# Fitting a nanobody to a Myb-like domain

How do you grip a surface where greasy methionine and tryptophan side chains sit among histidines, arginines and a glutamine? A binder has to cover the nonpolar parts without stranding the polar groups away from water, and it has to follow both a helix and a loop. That is the problem posed by this site on a Myb-like domain-containing protein from rosids.

Target sequence: MARGRSMRAPRMRWTSSLHAQFVHAVELLGGHERATPKSVLELMDVKDLTLAHVKSHLQMFRAHKTTEKPAASPGN

Starting nanobody (VHH): QVQLVESGGGLVQPGGSLRLSCAASGFTLRNYAASWVRQAPGEGFEWVSSIFPDGSIMDGDSAKGRFTTSRDDAKNTLYLQMSNLQPEDTGVYYCATLDLNSDSDAFDSWGQGTQVTVSS

Predicted complex (target, then binder):
Amino acid sequence: MARGRSMRAPRMRWTSSLHAQFVHAVELLGGHERATPKSVLELMDVKDLTLAHVKSHLQMFRAHKTTEKPAASPGN
Amino acid sequence: QVQLVESGGGLVQPGGSLRLSCAASGFTLRNYAASWVRQAPGEGFEWVSSIFPDGSIMDGDSAKGRFTTSRDDAKNTLYLQMSNLQPEDTGVYYCATLDLNSDSDAFDSWGQGTQVTVSS
């Protein structure tokens, strides 16, 4: 558990490189529905990355997968 | 009553700036991850950026460093400062919250959206 840093929390930026590492880790773990935040964090092994960041990134990643597929896209 | 209300959208010329607001009521916004998501006509939703309880920010690829997300805890309000707007940024902008203490993979709350139109 990190110390409380709600006022001065360092800005975390998910660069394209970091996101690619995340996606690769998720794929190795069997996809976003099977991967867990703890397993992804351990596999990525990035020192500045916290469990909370990975958990929220994975939740956000899954939410975007659902949001990107509207039920009746008019597409054309 | 949990509610999110977006505002600040409008018509702006290319290269212009807008500041969107998302006022939360019925809950404490800081306790959630909060996201800006946008949708152009006929397209799916596109992630713009997120801010977490600890103040850390994740930007989506669509912002390309032009947008800044912030949160004012005293006003219980999320902001999106948009600069150098381009026609491709046109769409409805929503704020949404995600409960990091739940196992849910879906946003808990959505606002009604605010229209941003960059010079037609």

All structures and effects below are computed predictions, plausible but unverified by measurement. Numbering runs sequentially along each chain and follows no antibody scheme. Each mutant is built on and compared with the reference, meaning the best design so far, which at first is the starting nanobody.

## 1. Asp105→Gly

Asp105, in CDR3, lies against target Arg62 and forms a salt bridge with it. The binder with glycine here should bind less avidly than the reference. No reliable binding geometry emerges, perhaps because glycine both removes the side-chain contact and loosens the loop.

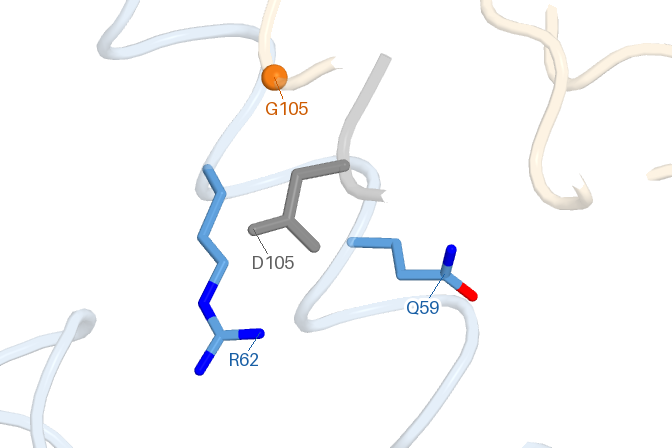
Asp105→Gly near target Gln59 and Arg62, with the old side chain in gray, the new residue in orange and target residues in blue. The close-ups each come from a single predicted structure, whose polar contacts are dashed; the discussion ignores those that don't recur across predictions.

## 2. Ser50→Phe

Ser50, in CDR2, only grazes target Met60. The prediction flags a possible affinity loss for this substitution. The mutant cannot be placed with confidence, and I suspect there is too little room for a ring.

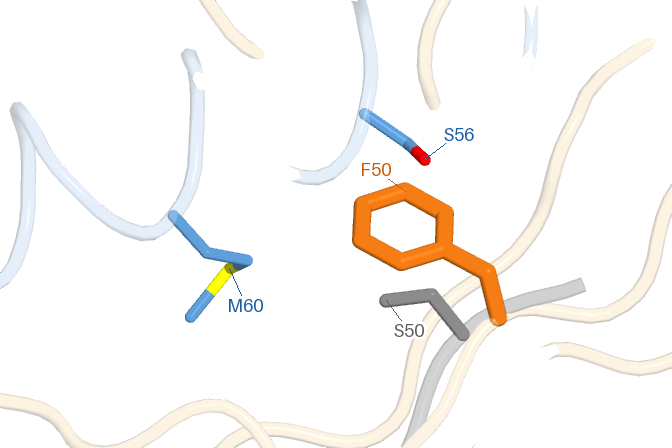
Ser50→Phe beside target Ser56 and Met60.

## 3. Phe52→Arg/Asp54→Ser/Leu98→Val

In CDR2, Phe52 rests on target Ser56 and Asp54 brushes target His53, while CDR3's Leu98 covers target Gln59 and Met60. This variant should bind less tightly than the reference. Its placement is uncertain. Adding positive charge near a basic target and shortening a hydrophobic contact could both contribute.

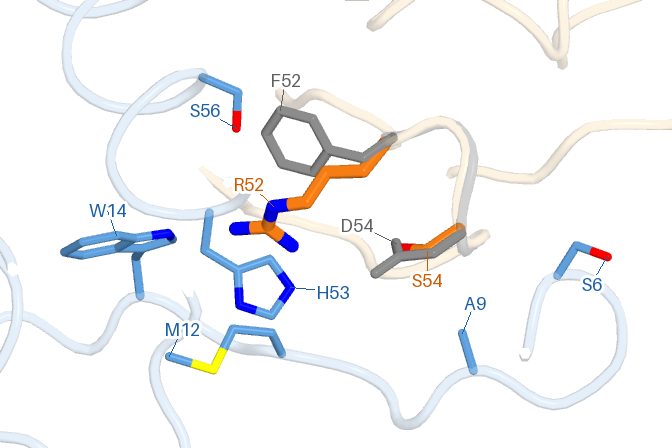
Phe52→Arg/Asp54→Ser laid onto the reference pose, near target Met12, Trp14, His53 and Ser56.

## 4. Phe52→Trp/Ile57→Trp/Asp105→Ser

Phe52 contacts target Ser56, Ile57 in CDR2 leans on target Arg11, and Asp105 pairs with target Arg62. The modelled interface is likely far better than that of the reference, so this mutant becomes the new reference.

Trp52 reaches target Trp14, Ser56, His57 and Met60, and hydrogen-bonds to that serine's side chain and backbone. Trp57 lies along target Arg11 and Arg13 while its backbone pairs with those of target Met12 and Trp14. Ser105 gives up the salt bridge but still touches target Arg62 and adds a backbone hydrogen bond to target Ala63. The larger rings plausibly help CDR2 engage helix and loop together, though the credit cannot be divided among the three substitutions.

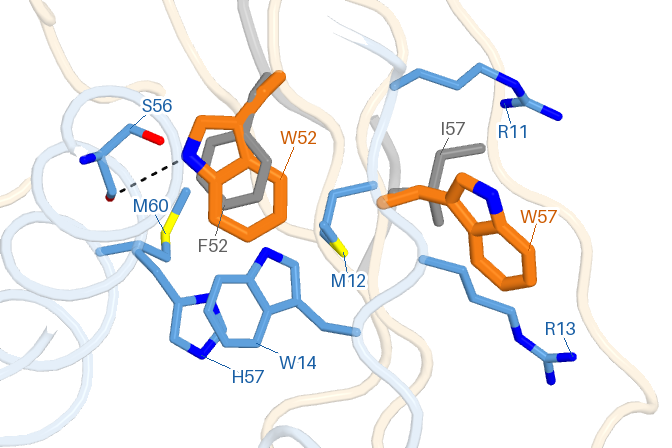
Phe52→Trp/Ile57→Trp, with the old binder laid onto the new pose, among target Arg11 to Trp14, Ser56, His57 and Met60.

## 5. Phe107→Glu

Phe107, in CDR3, sits against target Met60, Ala63 and His64. In the prediction, glutamate appears to impair binding severely. No dependable complex is found, probably because a charge that is costly to bury replaces a ring covering a largely nonpolar patch.

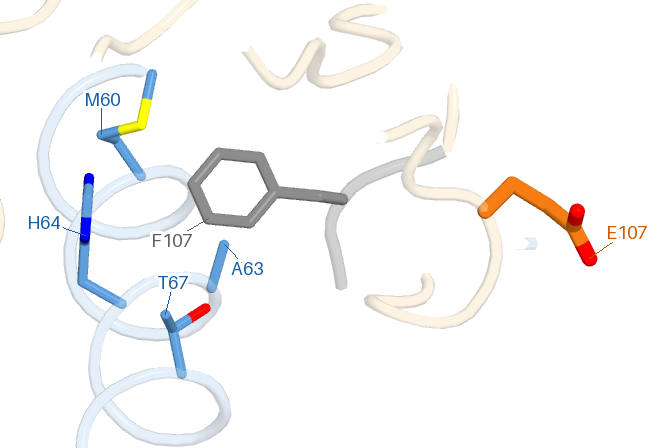
Phe107→Glu laid onto the reference pose, facing target Met60, Ala63, His64 and Thr67.

## 6. Gly55→Pro

Gly55, in CDR2, hydrogen-bonds through its backbone to target Arg11. Introduce proline and what you get is a steep decline in predicted binding. The binding mode is unresolved. Glycine allows backbone angles that other residues resist, and this turn may need them.

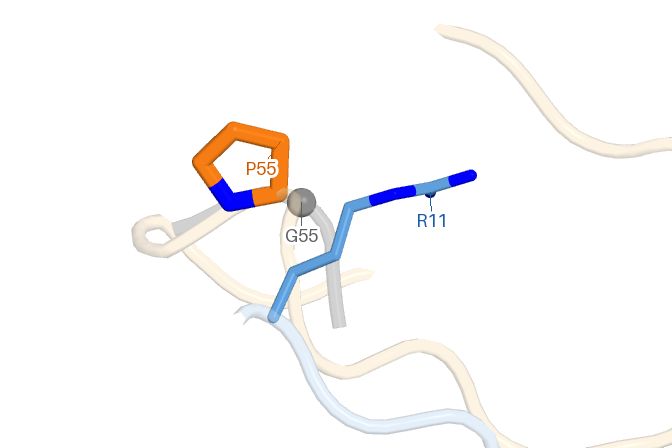
Gly55→Pro laid onto the reference pose, next to target Arg11.

## 7. Ala33→Met

Ala33, in CDR1, makes only glancing contact with target Met60. The binder with methionine here should bind far less avidly than the reference. It finds no convincing fit, which suggests that a light contact need not mean spare room for a long side chain.

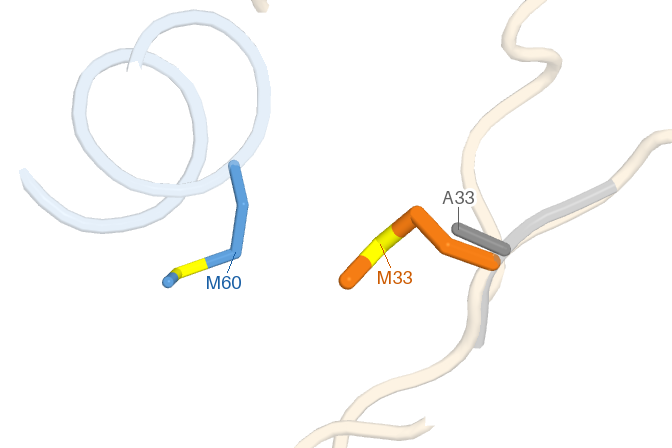
Ala33→Met beside target Met60.

## 8. Trp52→Tyr/Trp57→Ile/Asp108→Val

Trp52 touches target Trp14, Ser56, His57 and Met60, and Trp57 follows the target loop from Arg11 to Trp14. Asp108, in CDR3, has no lasting target contact. The prediction here points to a possible loss of affinity.

Tyr52 keeps the helix packing and hydrogen-bonds to target His57, but loses target Trp14 and the bonds to target Ser56. Ile57 retains only the backbone bond to target Trp14, and Val108 stays out of contact. The thinner hold on the loop is a plausible cause, though it is not isolated.

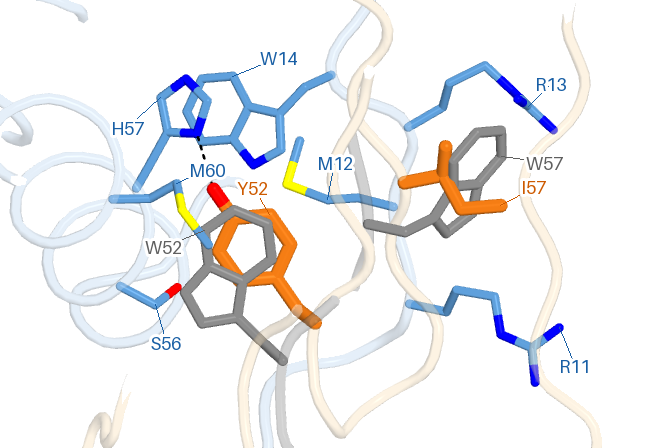
Trp52→Tyr/Trp57→Ile with target Arg11 to Trp14, Ser56, His57 and Met60.

## 9. Ala34→Ile/Ser56→Trp/Phe107→Met

Ala34, in CDR1, skims target Met60. The binder's own Ser56, in CDR2, touches target Met12 and bonds to its backbone, and Phe107 covers target Met60, Ala63 and His64. This variant should bind much less tightly than the reference. With no trustworthy structure to inspect, crowding at the two small positions and loss of the ring all remain candidate causes.

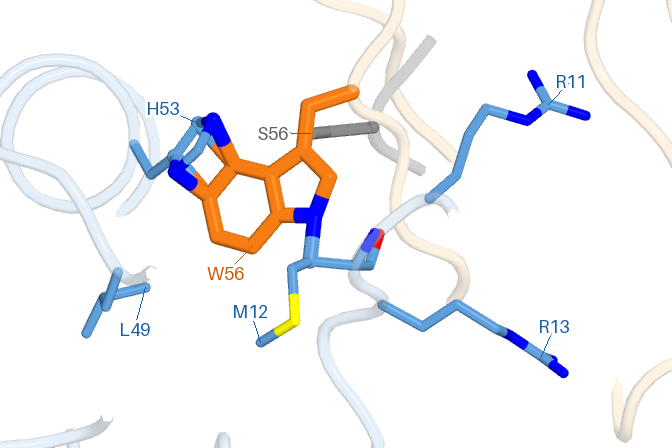
Binder Ser56→Trp near target Arg11, Met12, Arg13, Leu49 and His53.

## 10. Ser35→Leu/Trp52→Phe/Phe107→Asp

Ser35, in CDR1, hydrogen-bonds to target His64, Trp52 spans target Trp14 and the helix, and Phe107 meets target Met60, Ala63 and His64. The predicted interface is likely far worse than that of the reference. No clear docking arrangement survives. Two hydrogen-bonding side chains are gone, and Asp107 probably faces the same burial penalty as glutamate.

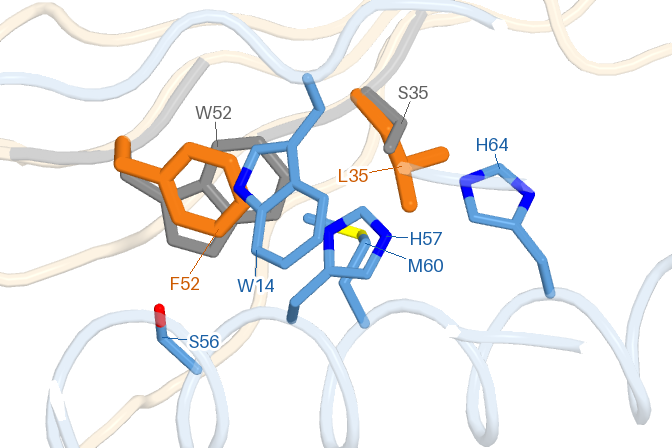
Trp52→Phe/Ser35→Leu laid onto the reference pose, with target Trp14, Ser56, His57, Met60 and His64.

## 11. Ser35→Asn/Ser50→Val/Leu98→Phe

Ser35 bonds to target His64, Ser50 now rests on target Met60, and Leu98 contacts target Gln59, Met60 and Ala63. Together the substitutions appear to impair modelled binding badly. The new contacts are uncertain, but all three side chains grow around one stretch of target helix, so overpacking is a reasonable guess.

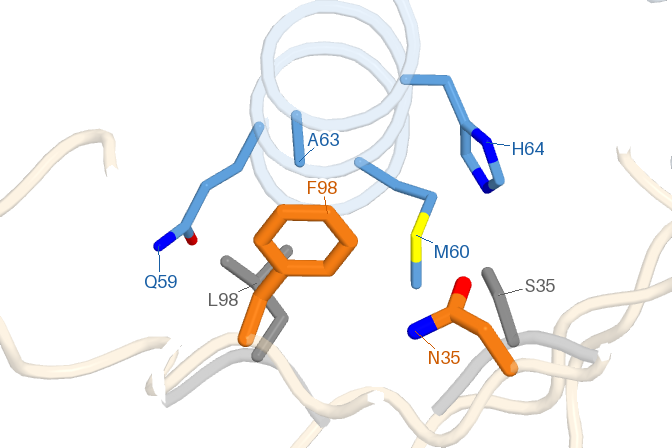
Leu98→Phe/Ser35→Asn laid onto the reference pose, around target Gln59, Met60, Ala63 and His64.

## 12. Trp57→Ile/Leu98→Val/Ser105→Gly

Trp57 runs along target Arg11 to Trp14, Leu98 meets target Gln59, Met60 and Ala63, and Ser105 touches target Arg62 and Ala63. Make these substitutions and the expected result is a decline in binding.

Ile57 keeps target Arg13 and the backbone bond to Trp14, Val98 reaches only target Met60, and Gly105 retains just its backbone bond to target Ala63. Framework Trp47 also loses contacts with target His19, Met60 and His64. The smaller side chains seem to leave too much surface uncovered.

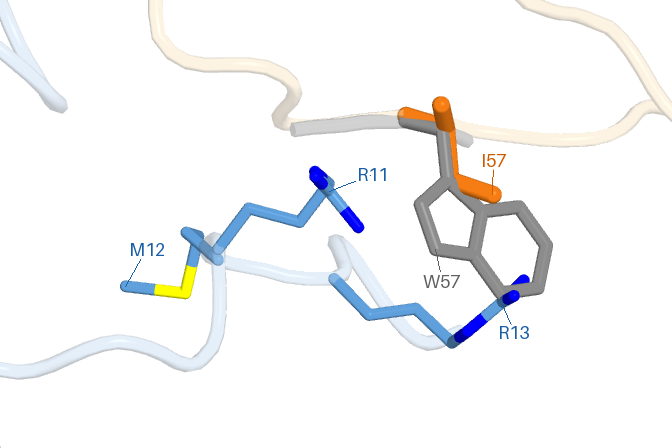
Trp57→Ile against target Arg11, Met12 and Arg13.

## 13. Ala33→Val/Ser35→Gly/Gly55→Leu

Ala33 grazes target Met60, Ser35 bonds to target His64, and the Gly55 backbone bonds to target Arg11. This binder should bind far less avidly than the reference. It has no well-defined position on the target. That fits the earlier results at positions 33 and 55, although losing the Ser35 hydroxyl could matter too.

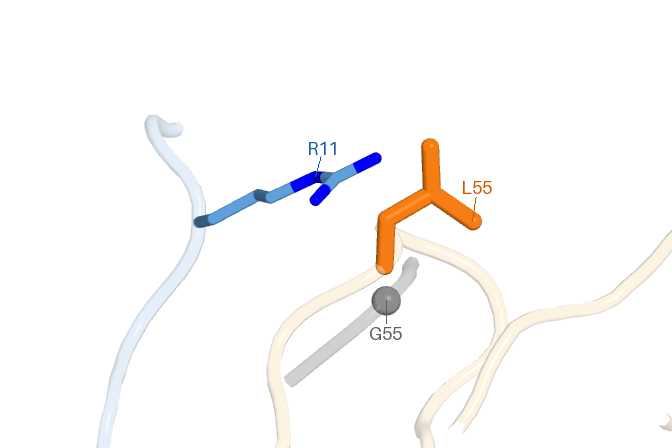
Gly55→Leu next to target Arg11.

## 14. Ser35→Ala/Ser56→Thr/Asp99→Glu

Ser35 bonds to target His64, binder Ser56 to the backbone of target Met12, and the backbone of CDR3's Asp99 to target Gln59. The prediction flags a possible drop in affinity.

Ala35 touches target Met60 and Thr56 touches target Met12, but neither keeps its predecessor's hydrogen bond. Glu99 preserves the backbone bond, while binder Trp52 loses its bond to the backbone of target Ser56. Even conservative substitutions can cost well-placed polar contacts, which may explain the result.

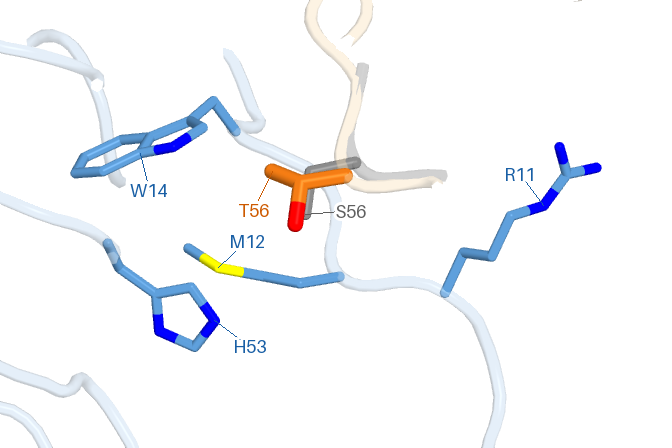
Binder Ser56→Thr among target Arg11, Met12, Trp14 and His53.

## 15. Ser50→Ile/Leu100→Thr/Asp108→Ser

Ser50 contacts target Met60, Leu100 in CDR3 leans on target Ser56, and Asp108 has no consistent partner on the target. The computed interface is likely worse than that of the reference.

Ile50 reaches target Met60 and His64, Thr100 only brushes target Ser56 and Gln59, and Ser108 remains uninvolved. Meanwhile binder Trp47 loses its packing against target His19 and Met60 and its bond to His64. Ile50 may be gaining contact at its neighbour's expense.

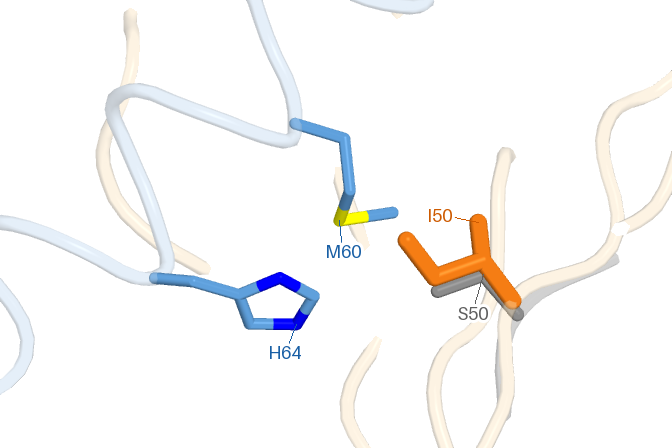
Ser50→Ile facing target Met60 and His64.

## 16. Ser50→Gln

Here Ser50, lying against target Met60, is the only residue changed. Glutamine appears to weaken predicted binding sharply, and no credible bound arrangement is found. Aromatic, branched and polar replacements have now all appeared in poorer mutants, so size is the likely common problem.

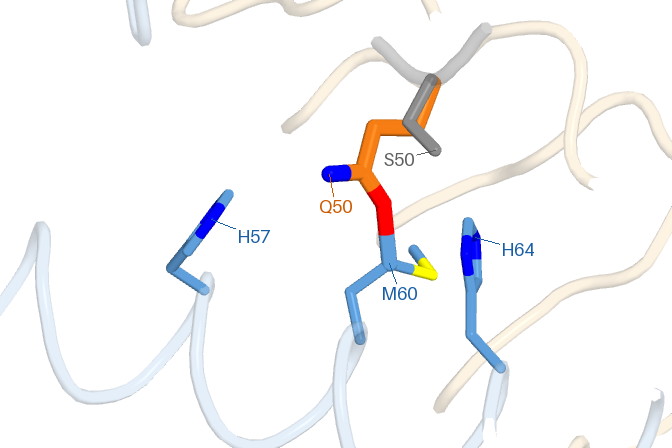
Ser50→Gln near target His57, Met60 and His64.

## 17. Trp52→Tyr/Ser102→Thr/Ala106→Gly

Trp52 contacts target Trp14, Ser56, His57 and Met60. In CDR3, the Ser102 backbone bonds to target Gln59 and Ala106 skims target Ala63. Introduce these substitutions and you get an improvement in predicted binding, so all three pass into the reference.

Tyr52 lies against target Ser56, His57 and Met60 and hydrogen-bonds to that histidine, which binder Trp47 and Met58 now touch as well. Thr102 and Gly106 make only light contact. A snugger fit around target His57 may be the reason, though the CDR3 changes could contribute. Tyr52 also appears in mutant 8, which hints that its companions cause the loss there.

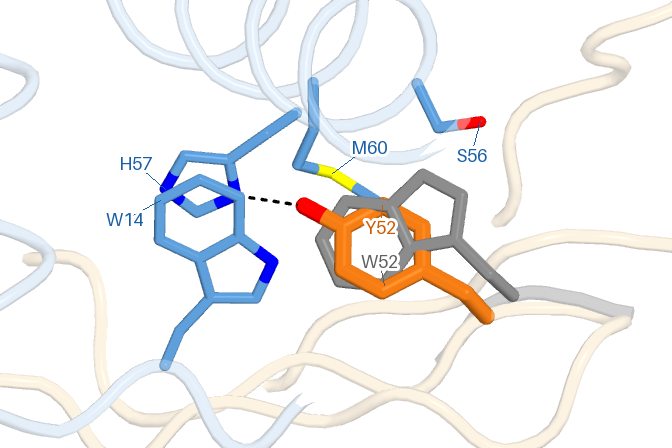
Trp52→Tyr with target Trp14, Ser56, His57 and Met60.

## 18. Tyr52→Thr/Asp99→Ala/Ser105→Asp

Tyr52 engages target Ser56, His57 and Met60, the Asp99 backbone bonds to target Gln59, and Ser105 now just grazes target Arg62, Ala63 and Thr66. This variant should bind far less tightly than the reference.

The binder shifts on the target, and Thr52 scarcely reaches target Ser56. Ala99 keeps its backbone bond, and Asp105 bonds through its backbone to target Thr66 without recovering the original salt bridge. Losing the ring at 52 is my leading suspect, but it is not tested alone.

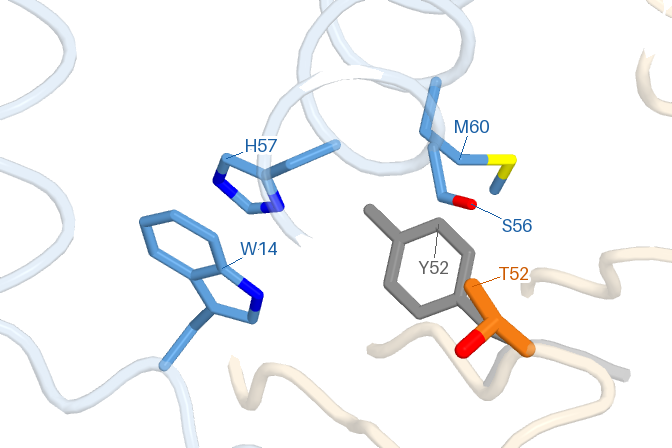
Tyr52→Thr with target Trp14, Ser56, His57 and Met60.

## 19. Leu100→Thr

Leu100 rests on target Ser56 and Gln59. The binder with threonine here should bind more avidly than the reference, and the substitution is kept.

Thr100 still touches target Ser56 and gains a backbone hydrogen bond to target Lys55. Elsewhere, binder Trp57 adds packing against target Met12, and Leu98 lets go of target Ala63. A smaller, polar residue may let the loop settle on this polar patch. The same substitution is part of mutant 15, on a different background, where the other changes may mask a benefit.

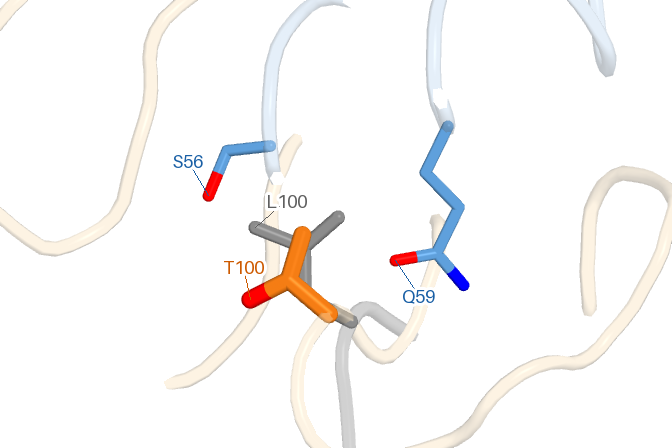
Leu100→Thr beside target Ser56 and Gln59.

## What this target wants from a binder

The best design overall is mutant 19, predicted to bind far better than the start. It carries Phe52→Tyr/Ile57→Trp/Leu100→Thr/Ser102→Thr/Asp105→Ser/Ala106→Gly, and its interface is modelled with confidence.

Final sequence: QVQLVESGGGLVQPGGSLRLSCAASGFTLRNYAASWVRQAPGEGFEWVSSIYPDGSWMDGDSAKGRFTTSRDDAKNTLYLQMSNLQPEDTGVYYCATLDTNTDSSGFDSWGQGTQVTVSS

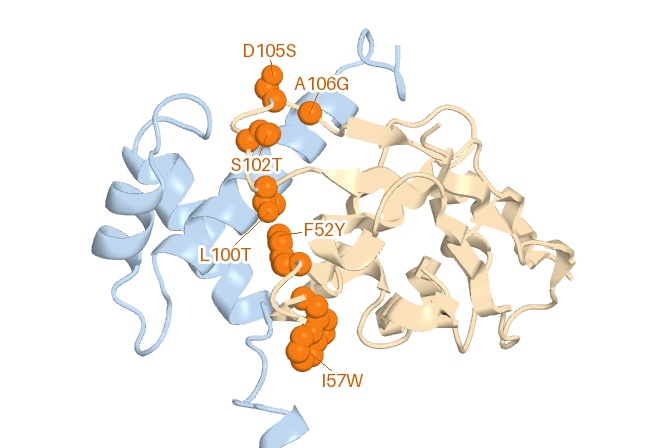
The whole final complex, with the target in pale blue, the binder in pale orange and side chains that differ from the start as orange spheres.

The predictions favor aromatic and aliphatic side chains surrounding target Met60, supplied by binder Trp47, Tyr52, Leu98 and Phe107. Position 52 does best with a ring that can also hydrogen-bond, as tyrosine and tryptophan can. Binder Met58 covers target Trp14, His19 and His57, and framework Phe45 and Trp110 extend the contact to target Thr67, though these three and Trp47 are never varied.

At the edges, the predictions favor backbone hydrogen bonds. Binder Trp57 pairs with the target loop at Met12 and Trp14 while its broad ring covers the nearby arginines. The CDR3 backbone engages target Gln59 through positions 99, 102 and 104, and target Lys55 through Thr100, the only substitution to show a predicted gain by itself. A salt bridge to target Arg62 appears dispensable.

They also favor keeping the binder's small residues small: alanine at 33, glycine at 55, and serine at 35, 50 and 56, with the evidence at 35 and 56 coming only from combined substitutions. The changes they argue against are extra bulk at 33 or 50, an acidic residue at 107, proline at 55, and loss of the ring at 52 or 57.